User: The target is a bacterial GP-PDE domain-containing protein.

Target sequence: MLPSGRFPVMVVAHRGFSGSAPENTMIAFKKGMEAGSDMIELDVRLSKDGEVAVIHDESLERTTSGKGRVIDLTLDELKKLDAGSKFHSSFSGERIPALREVLQLTYGQILVNIELKKGDYGRWTIFDLADRALREVEKVGMVDRVLFSSFDPSVLERLVKVNARIPVAYLYNKPWNFPREVTEGRPFLTLNCRKTVLTRENISRAHQEGIRIGVYTLNTEEEMERFIDLKVDAIITDYPDRLIKILKKKY

Starting nanobody, numbered sequentially along the chain: EVQLVESGGGLVQPGGSLRLSCAASGFSLSGYFIIGWVRRAPGKGEELVARILPALGYTSYADSVKGRFTISADISKNTAYLQMNSLRVEDTAVYYCARIRPSFFTYGVYPDYWGQGTLVTVSS

A model of the two together, with the target as the first chain:
């Protein structure tokens, strides 16, 4: 029996349901699943002690009670910070998750897009981040449920060499006409592109080569409807509820 | 125009072997396309028995055929193959070559192009 699909466009909850809950927190991921998303997306970085923490910025100030850089705190220290109150006081007590915690929460429930962030990792590298994140995925038994994404094509190439079954998505934000301008001969079958660089023409050209296109970040219904019409394969959004409402009406 | 043309079907005894071919045109197997073999038996639904992503060498099989069927591709000939060994009466079906619709993460693996089908009959 063939697996069933709900829609021709995958609903990806950007940092969880980040329009209604603090980004990259357990509650945002729970709400993303409850909204009916196909996939959650999250950002990972390394702590001082080499643990995989779920947080977007190199620094702590925008989303947490903390100051300074993620790489300068151990995971235990990071988990003491409040990661919810800056979104809204009703989320006081939300924490920076470890990747392992999010994988355990999502196991058997939803697909996960893990973004490997560029940055200064001190004595570590982005390759250490990728290796440690993959190890956590393997420990939970989620290799078949995870996609890795990055703006760094070299870390994605390494992951494909380690295991060709691991899906990767290359994040790209520059104008392009033909897929080879983006991939440059690398074996990337999925491109996640900023909305401003996608056209009907380059989406069609990617599809002619079997390349899948995700678009980020679409938060208005007008944008969502436009890119559904352009036939993108996935929409990354802070508001999965809006997108699901549109898709249910169309399909 | 995308076309998929199957060949290699026929009548075979239980325990025998057949090799199905699927010649693709209108797109290249060097691209990131998934080719699958779907079968329809009388009175039964569709079953995706095997699939391959030739550019990366991915294969997967239904539990009903694991260890007996092998999917492969020759990119230079733009052709996919299904080697069927240790055939059983329950393998009797029309076998369709299909191109699987691209999806972001293998989600919604539905054919977007079908071949004409080739009949495989396994009987003593």
């Amino acid at each position: 029996m063939l697996p069933s699909g709900r829609f021709p466009v995958m609903v990806v909850a950007h940092r969880g349901f980040s329009g209604s809950a603090p980004e990259n927190t357990m509650i945002a991921f729970k709400k993303g699943m409850e909204a009916g998303s196909d996939m959650i997306e999250l950002d990972v970085r390394l702590s001082k002690d080499g643990e995989v923490a779920v947080i977007h910025d190199e620094s702590l100030e925008r989303t947490t009670s903390g100051k300074g850089r993620v790489i300068d705190l151990t995971l235990d220290e990071l988990k003491k910070l409040d990661a919810g109150s800056k979104f809204h006081s009703s989320f006081s007590g939300e924490r920076i998750p470890a990747l392992r915690e999010v994988l355990q929460l999502t196991y058997g429930q939803i697909l996960v897009n893990i973004e490997l962030k560029k940055g200064d990792y001190g004595r570590w590298t982005i390759f250490d981040l990728a290796d440690r994140a993959l190890r956590e995925v393997e420990k939970v038994g989620m290799v078949d449920r995870v996609l890795f994404s990055s703006f760094d094509p070299s870390v994605l190439e390494r992951l494909v060499k380690v295991n060709a079954r691991i899906p990767v998505a290359y994040l790209y934000n520059k104008p392009w006409n033909f897929p080879r301008e983006v991939t440059e001969g690398r074996p990337f079958l999925t491109l996640n592109c900023r909305k401003t660089v996608l056209t009907r023409e380059n989406i069609s050209r990617a599809h002619q080569e079997g390349i899948r296109i995700g678009v980020y970040t679409l938060n208005t219904e007008e944008e969502m409807e436009r890119f559904i019409d352009l036939k993108v394969d996935a929409i990354i959004t802070d508001y999965p509820d809006r997108l699901i409402k549109i898709l249910k009406k169309k399909y | 125009e995308v076309q998929l043309v199957e060949s290699g079907g026929g009548l075979v005894q239980p325990g025998g072997s057949l090799r199905l071919s699927c010649a693709a045109s209108g797109f290249s197997l060097s691209g990131y396309f998934i080719i699958g073999w779907v079968r329809r038996a009388p009175g039964k639904g569709e079953e995706l028995v095997a699939r391959i992503l030739p550019a990366l060498g991915y294969t997967s099989y239904a539990d009903s055929v694991k260890g007996r069927f092998t999917i492969s591709a020759d990119i230079s000939k733009n052709t996919a193959y299904l080697q069927m060994n240790s055939l059983r009466v329950e393998d009797t079906a029309v076998y369709y070559c299909a191109r699987i619709r691209p999806s972001f993460f293998t989600y919604g693996v539905y054919p977007d192009y079908w071949g004409q089908g080739t009949l495989v009959t396994v009987s003593s």

Advisor: All structures and binding effects here come from computed models of the complex, not from measurements.

User: Is this binder improved by alanine in place of Val109?

Advisor: It appears not; predicted binding is about the same. This CDR3 valine has no stable contact with the target, and alanine only grazes target Ser4. A few packing contacts elsewhere disappear without evident cost. The starting design remains the reference, the best so far.

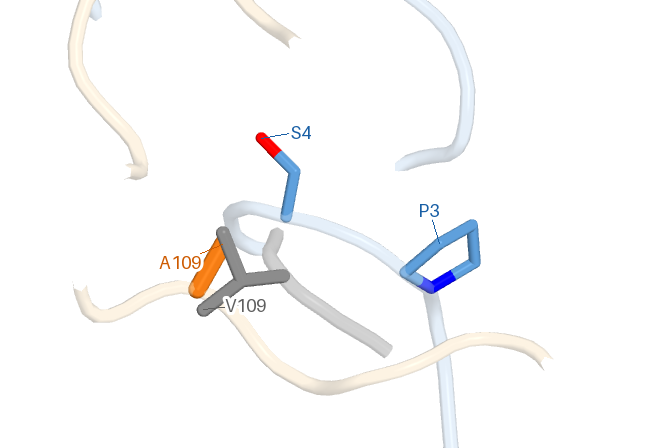
Alanine in place of binder Val109 near target Pro3 and Ser4, with the old side chain gray, the new one orange and target residues blue. Throughout, dashed lines are the polar contacts of just the one model drawn; the text follows the consensus of the predictions, so the two can differ.

User: What is the net effect of histidine in place of Gly31, with leucine in place of both Tyr32 and Val109?

Advisor: A net loss in predicted binding. In CDR1, His31 gains a hydrogen bond to the backbone of target Gln208. Binder Leu32 keeps the backbone hydrogen bond with target Glu209 but loses target Pro187 and Phe188, while binder Leu109 finds no partner. In CDR2, Leu56 and Tyr58 let go of target Leu189 and Arg165, respectively. Those losses may outweigh the new bond, but no single change can be blamed.

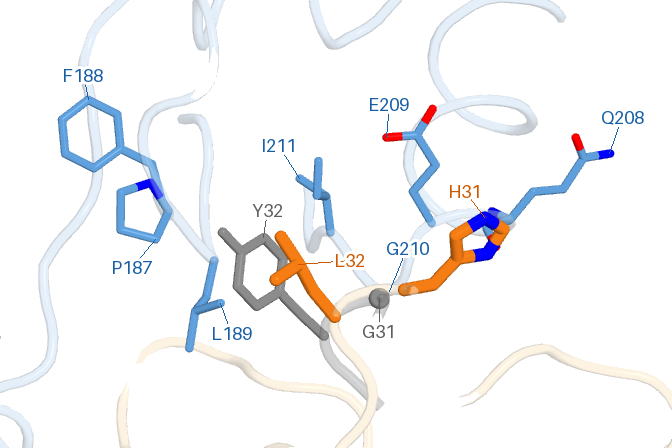
Leucine in place of binder Tyr32 and histidine in place of Gly31, with target Pro187 to Leu189 and Gln208 to Ile211.

User: I need a binder at least as good as the reference. Does isoleucine in place of Val109 clear that bar?

Advisor: Yes, it is predicted to match it. Neither side chain holds on to the target. The pose shifts, bringing binder Tyr107 against target Arg145 but also binder Arg101 near the like charge of target Arg212, effects that may cancel. A tie leaves the reference unchanged.

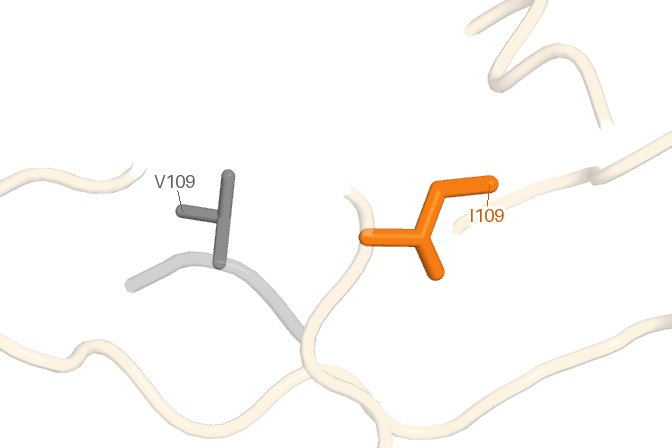
Isoleucine in place of binder Val109, with the old binder laid onto the new pose and no target residue close enough to draw.

User: Is the binder improved by glycine in place of Tyr32?

Advisor: It appears so; predicted binding improves, and this variant becomes the reference. Tyrosine lies against target Pro187, Phe188, Leu189, Gly210 and Ile211. Glycine gives all that up and keeps only the backbone hydrogen bond with target Glu209. The contacts do not explain the gain, though glycine's flexibility may let CDR1 make that bond with less strain.

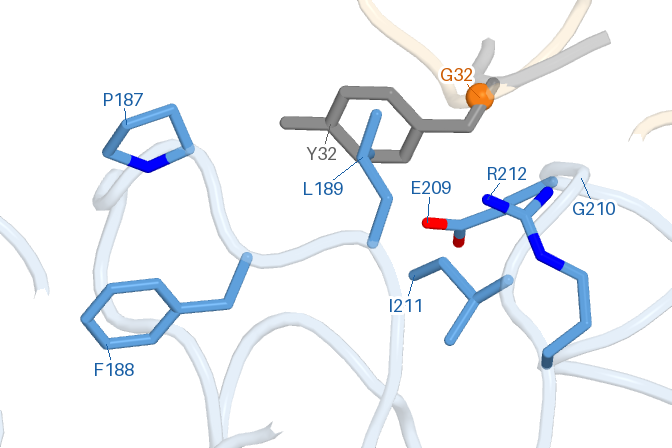
Glycine in place of binder Tyr32, with target Pro187 to Leu189 and Glu209 to Arg212.

User: What is the net effect when the reference has proline in place of Gly32?

Advisor: A large loss in predicted binding, so glycine stays. The variant cannot be placed reliably on the target, leaving its contacts unknown. Proline restricts the backbone and lacks an amide hydrogen, so it plausibly disrupts the pairing with target Glu209.

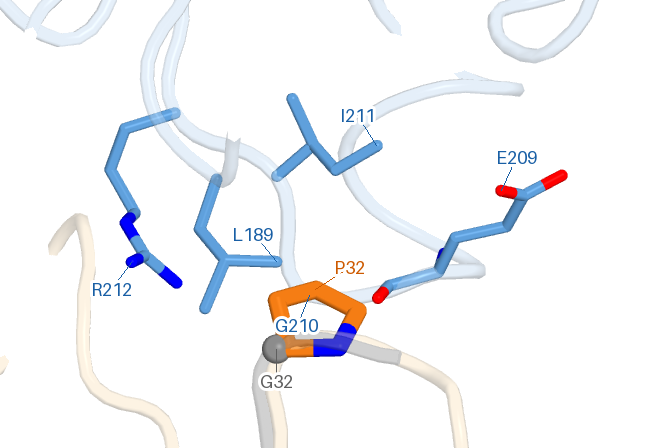
Proline in place of binder Gly32, laid onto the earlier pose beside target Leu189 and Glu209 to Arg212.

User: Is the variant with aspartate in place of Gly108 at least as good as the reference?

Advisor: Yes, the two are level in the predictions, and the reference stands. This CDR3 glycine has no lasting contact and aspartate merely brushes target Ser4, so the added charge seems to have little to act on.

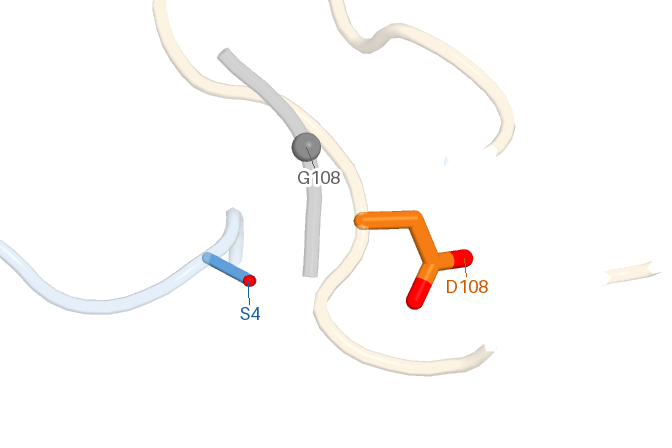
Aspartate in place of binder Gly108 near target Ser4, with the old binder laid onto the new pose.

User: Does leucine in place of Ala55 improve the binder?

Advisor: It appears not; modelled binding hardly moves, so alanine stays. In CDR2, alanine just reaches target Leu189, whereas leucine rests against both it and target Pro187. The nonpolar chemistry matches, but the extra contact brings no evident benefit in this variant.

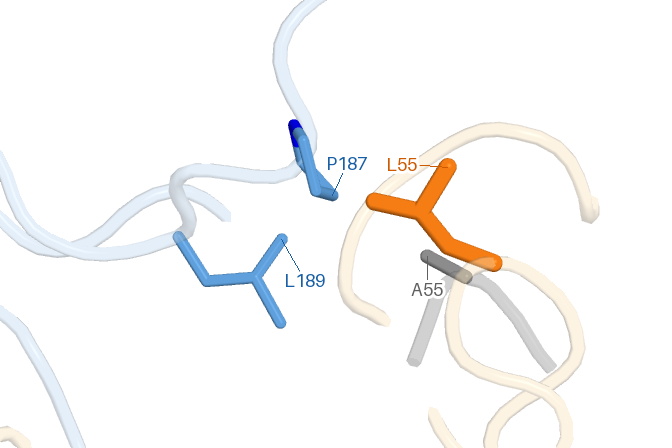
Leucine in place of binder Ala55, with target Pro187 and Leu189.

User: What is the net effect of glycine in place of Ser103?

Advisor: No net effect is predicted, and the reference is kept. Either residue at this CDR3 position only skims target Arg212, suggesting that the serine hydroxyl contributes little. Binder Phe105 loses contact with target Met10 at no apparent cost.

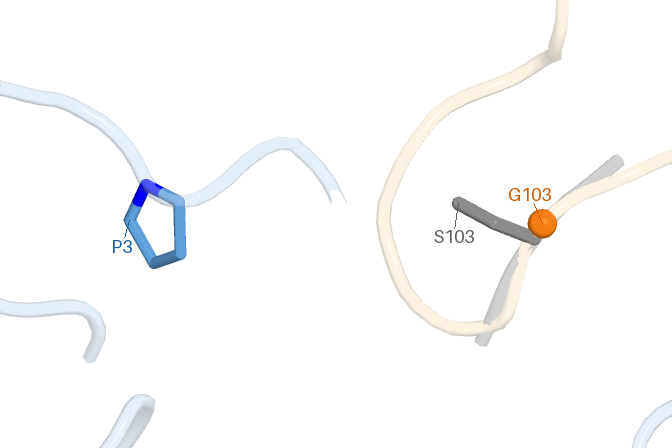
Glycine in place of binder Ser103, with target Pro3.

User: Does a variant with isoleucine in place of Leu56, glutamine in place of Pro102 and aspartate in place of Gly108 at least equal the reference?

Advisor: No, its predicted binding falls short. In CDR2, Ile56 keeps target Pro187 but trades target Leu189 for Val160. In CDR3, a backbone hydrogen bond from Gln102 replaces proline's packing against target Arg212, and Asp108 grazes target Leu2. Losing proline's rigidity or leucine's fit could matter, but neither change is isolated.

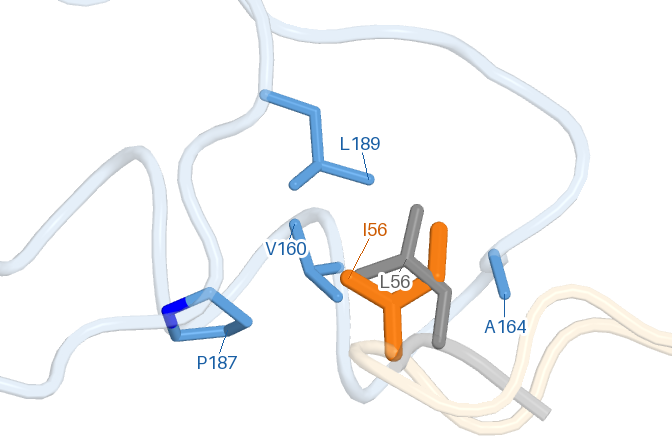
Isoleucine in place of binder Leu56, with target Val160, Ala164, Pro187 and Leu189.

User: Is the binder improved by phenylalanine in place of Tyr107?

Advisor: It appears not; computed binding is much the same, so tyrosine stays. This CDR3 ring leans on target Arg165, and without its hydroxyl the contact becomes marginal. That interaction therefore seems to carry little weight.

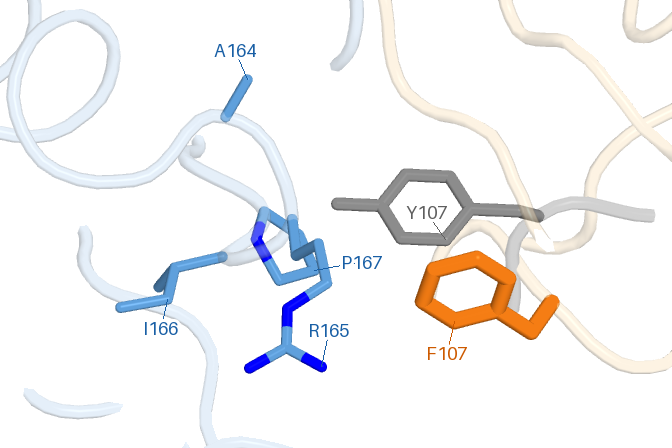
Phenylalanine in place of binder Tyr107, with target Ala164 to Pro167.

User: What is the net effect of serine in place of Gly31, arginine in place of Thr106 and glycine in place of Tyr107?

Advisor: A predicted net loss, so none is kept. Binder Ser31 makes fuller contact with target Glu209. Binder Arg106 lightly touches target Pro3, Ser4 and Leu111, where threonine had no firm contact, and binder Gly107 gives up target Arg165. Binder Arg101 also approaches target Arg212. Charge repulsion and a looser CDR3 may contribute, but their effects cannot be separated.

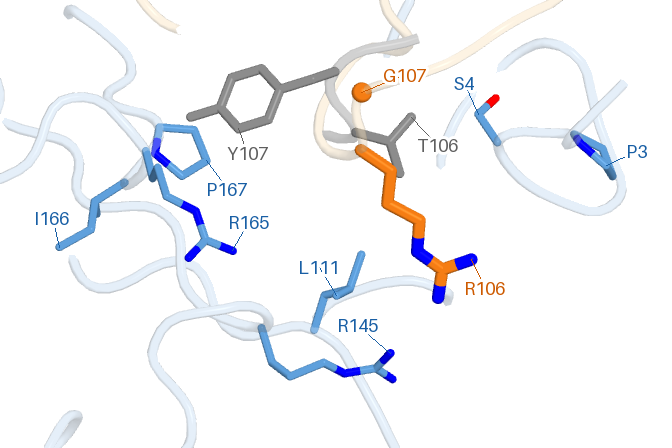
Arginine in place of binder Thr106 and glycine in place of Tyr107, with target residues including Pro3, Ser4, Leu111 and Arg165.

User: With glycine in place of Ser103, leucine in place of Thr106 and aspartate in place of Gly108, does the binder meet the bar set by the reference?

Advisor: Yes, and it is predicted to surpass it, so all three changes enter the reference. Binder Gly103 still skims target Arg212, and binder positions 106 and 108 lack stable contacts before and after, leaving the gain unexplained. The glycine and aspartate are each neutral alone, which points to the leucine or the combination, perhaps through loop shape.

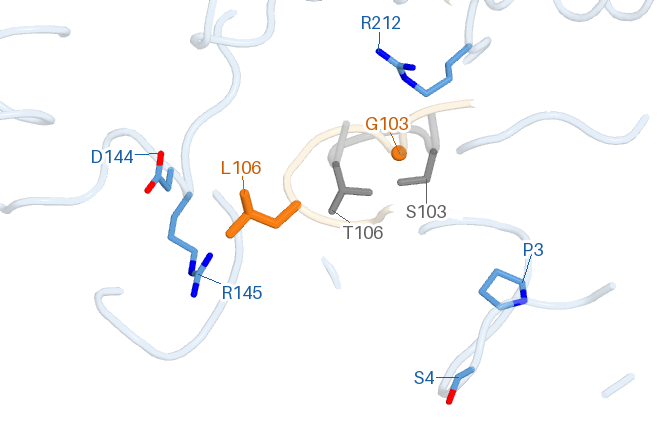
Glycine in place of binder Ser103 and leucine in place of Thr106, with target Pro3, Ser4, Asp144, Arg145 and Arg212.

User: Is this binder improved by threonine in place of Leu56, lysine in place of Arg101 and leucine in place of Tyr107?

Advisor: It appears not; expected binding is similar, and the reference holds. Binder Thr56 exchanges target Pro187 and Leu189 for Val160. Binder Lys101, like the arginine, has no steady partner. Binder Leu107 settles against target Asp144, where tyrosine only brushed target Leu111. Gains and losses may offset each other.

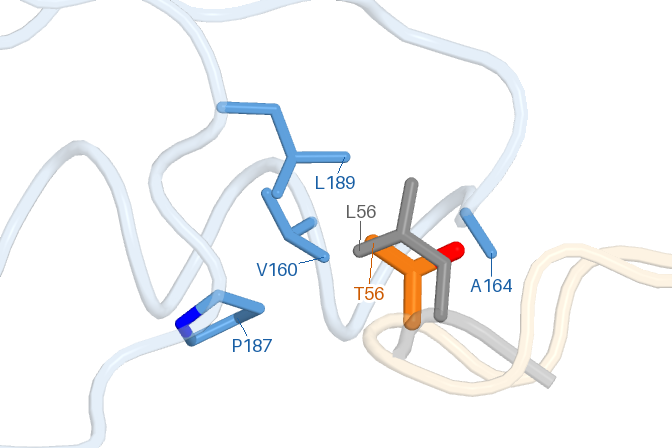
Threonine in place of binder Leu56, with target Val160, Ala164, Pro187 and Leu189.

User: What is the net effect of giving the current reference leucine in place of Ala55?

Advisor: A net gain in predicted binding, and the change is kept. Alanine scarcely reaches target Pro187, while leucine covers target Pro187 and Leu189, although binder Leu53 loses its contact with the latter. Burying this nonpolar patch may help, but the same change makes the same contacts earlier without a gain. Its value apparently depends on the intervening CDR3 changes.

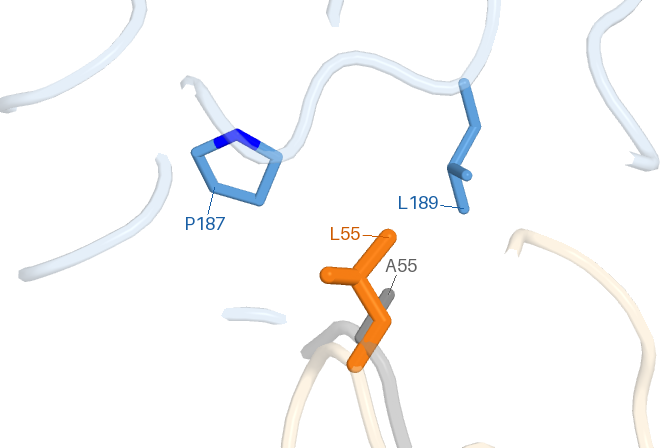
Leucine in place of binder Ala55, beside target Pro187 and Leu189.

User: Which design is best overall?

Advisor: The one carrying Gly32, Leu55, Gly103, Leu106 and Asp108. It is predicted to bind far better than the start, with a confidently modelled interface.

Final sequence: EVQLVESGGGLVQPGGSLRLSCAASGFSLSGGFIIGWVRRAPGKGEELVARILPLLGYTSYADSVKGRFTISADISKNTAYLQMNSLRVEDTAVYYCARIRPGFFLYDVYPDYWGQGTLVTVSS

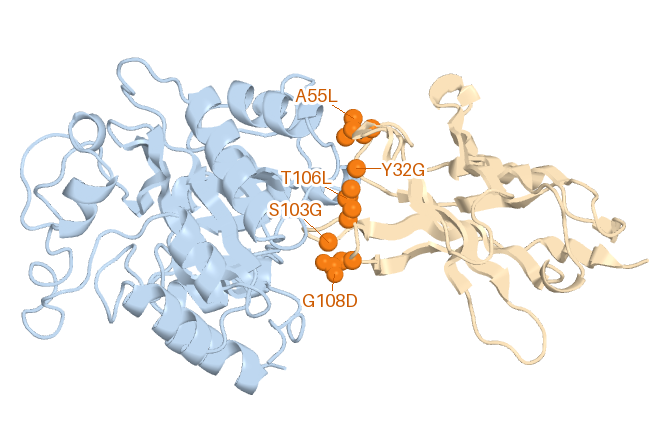
The whole final complex, with the target pale blue, the binder pale orange and side chains that differ from the start as orange spheres.

User: What does this target want from a binder?

Advisor: The predictions favor nonpolar packing supported by backbone hydrogen bonds. In CDR3, Phe104 sits against target Met10, Leu147, Thr190 and Ala234, and Phe105 against target Met39, Leu111, Val146 and Pro167. Large aromatic side chains seem to suit both sites, though neither is varied. The backbones of binder Pro102 and Gly103 bond to target Arg212. Binder Tyr107 bonds to the backbone of target Asp144, although variants with phenylalanine or leucine there hold level.

In CDR1, the models favor glycine at 32, paired through its backbone with target Glu209, and Phe33 lying along target Gln208 to Gly210. In CDR2, they favor leucines at 55 and 56 over target Pro187 and Leu189, with binder Tyr58 on target Arg165. Binder Leu55 shows its benefit only alongside Gly103, Leu106 and Asp108.

The clearest thing to avoid is proline at binder position 32. Replacing binder Gly31 or Pro102, or putting glycine at 107, also warrants caution, though those predicted losses come only from combined changes.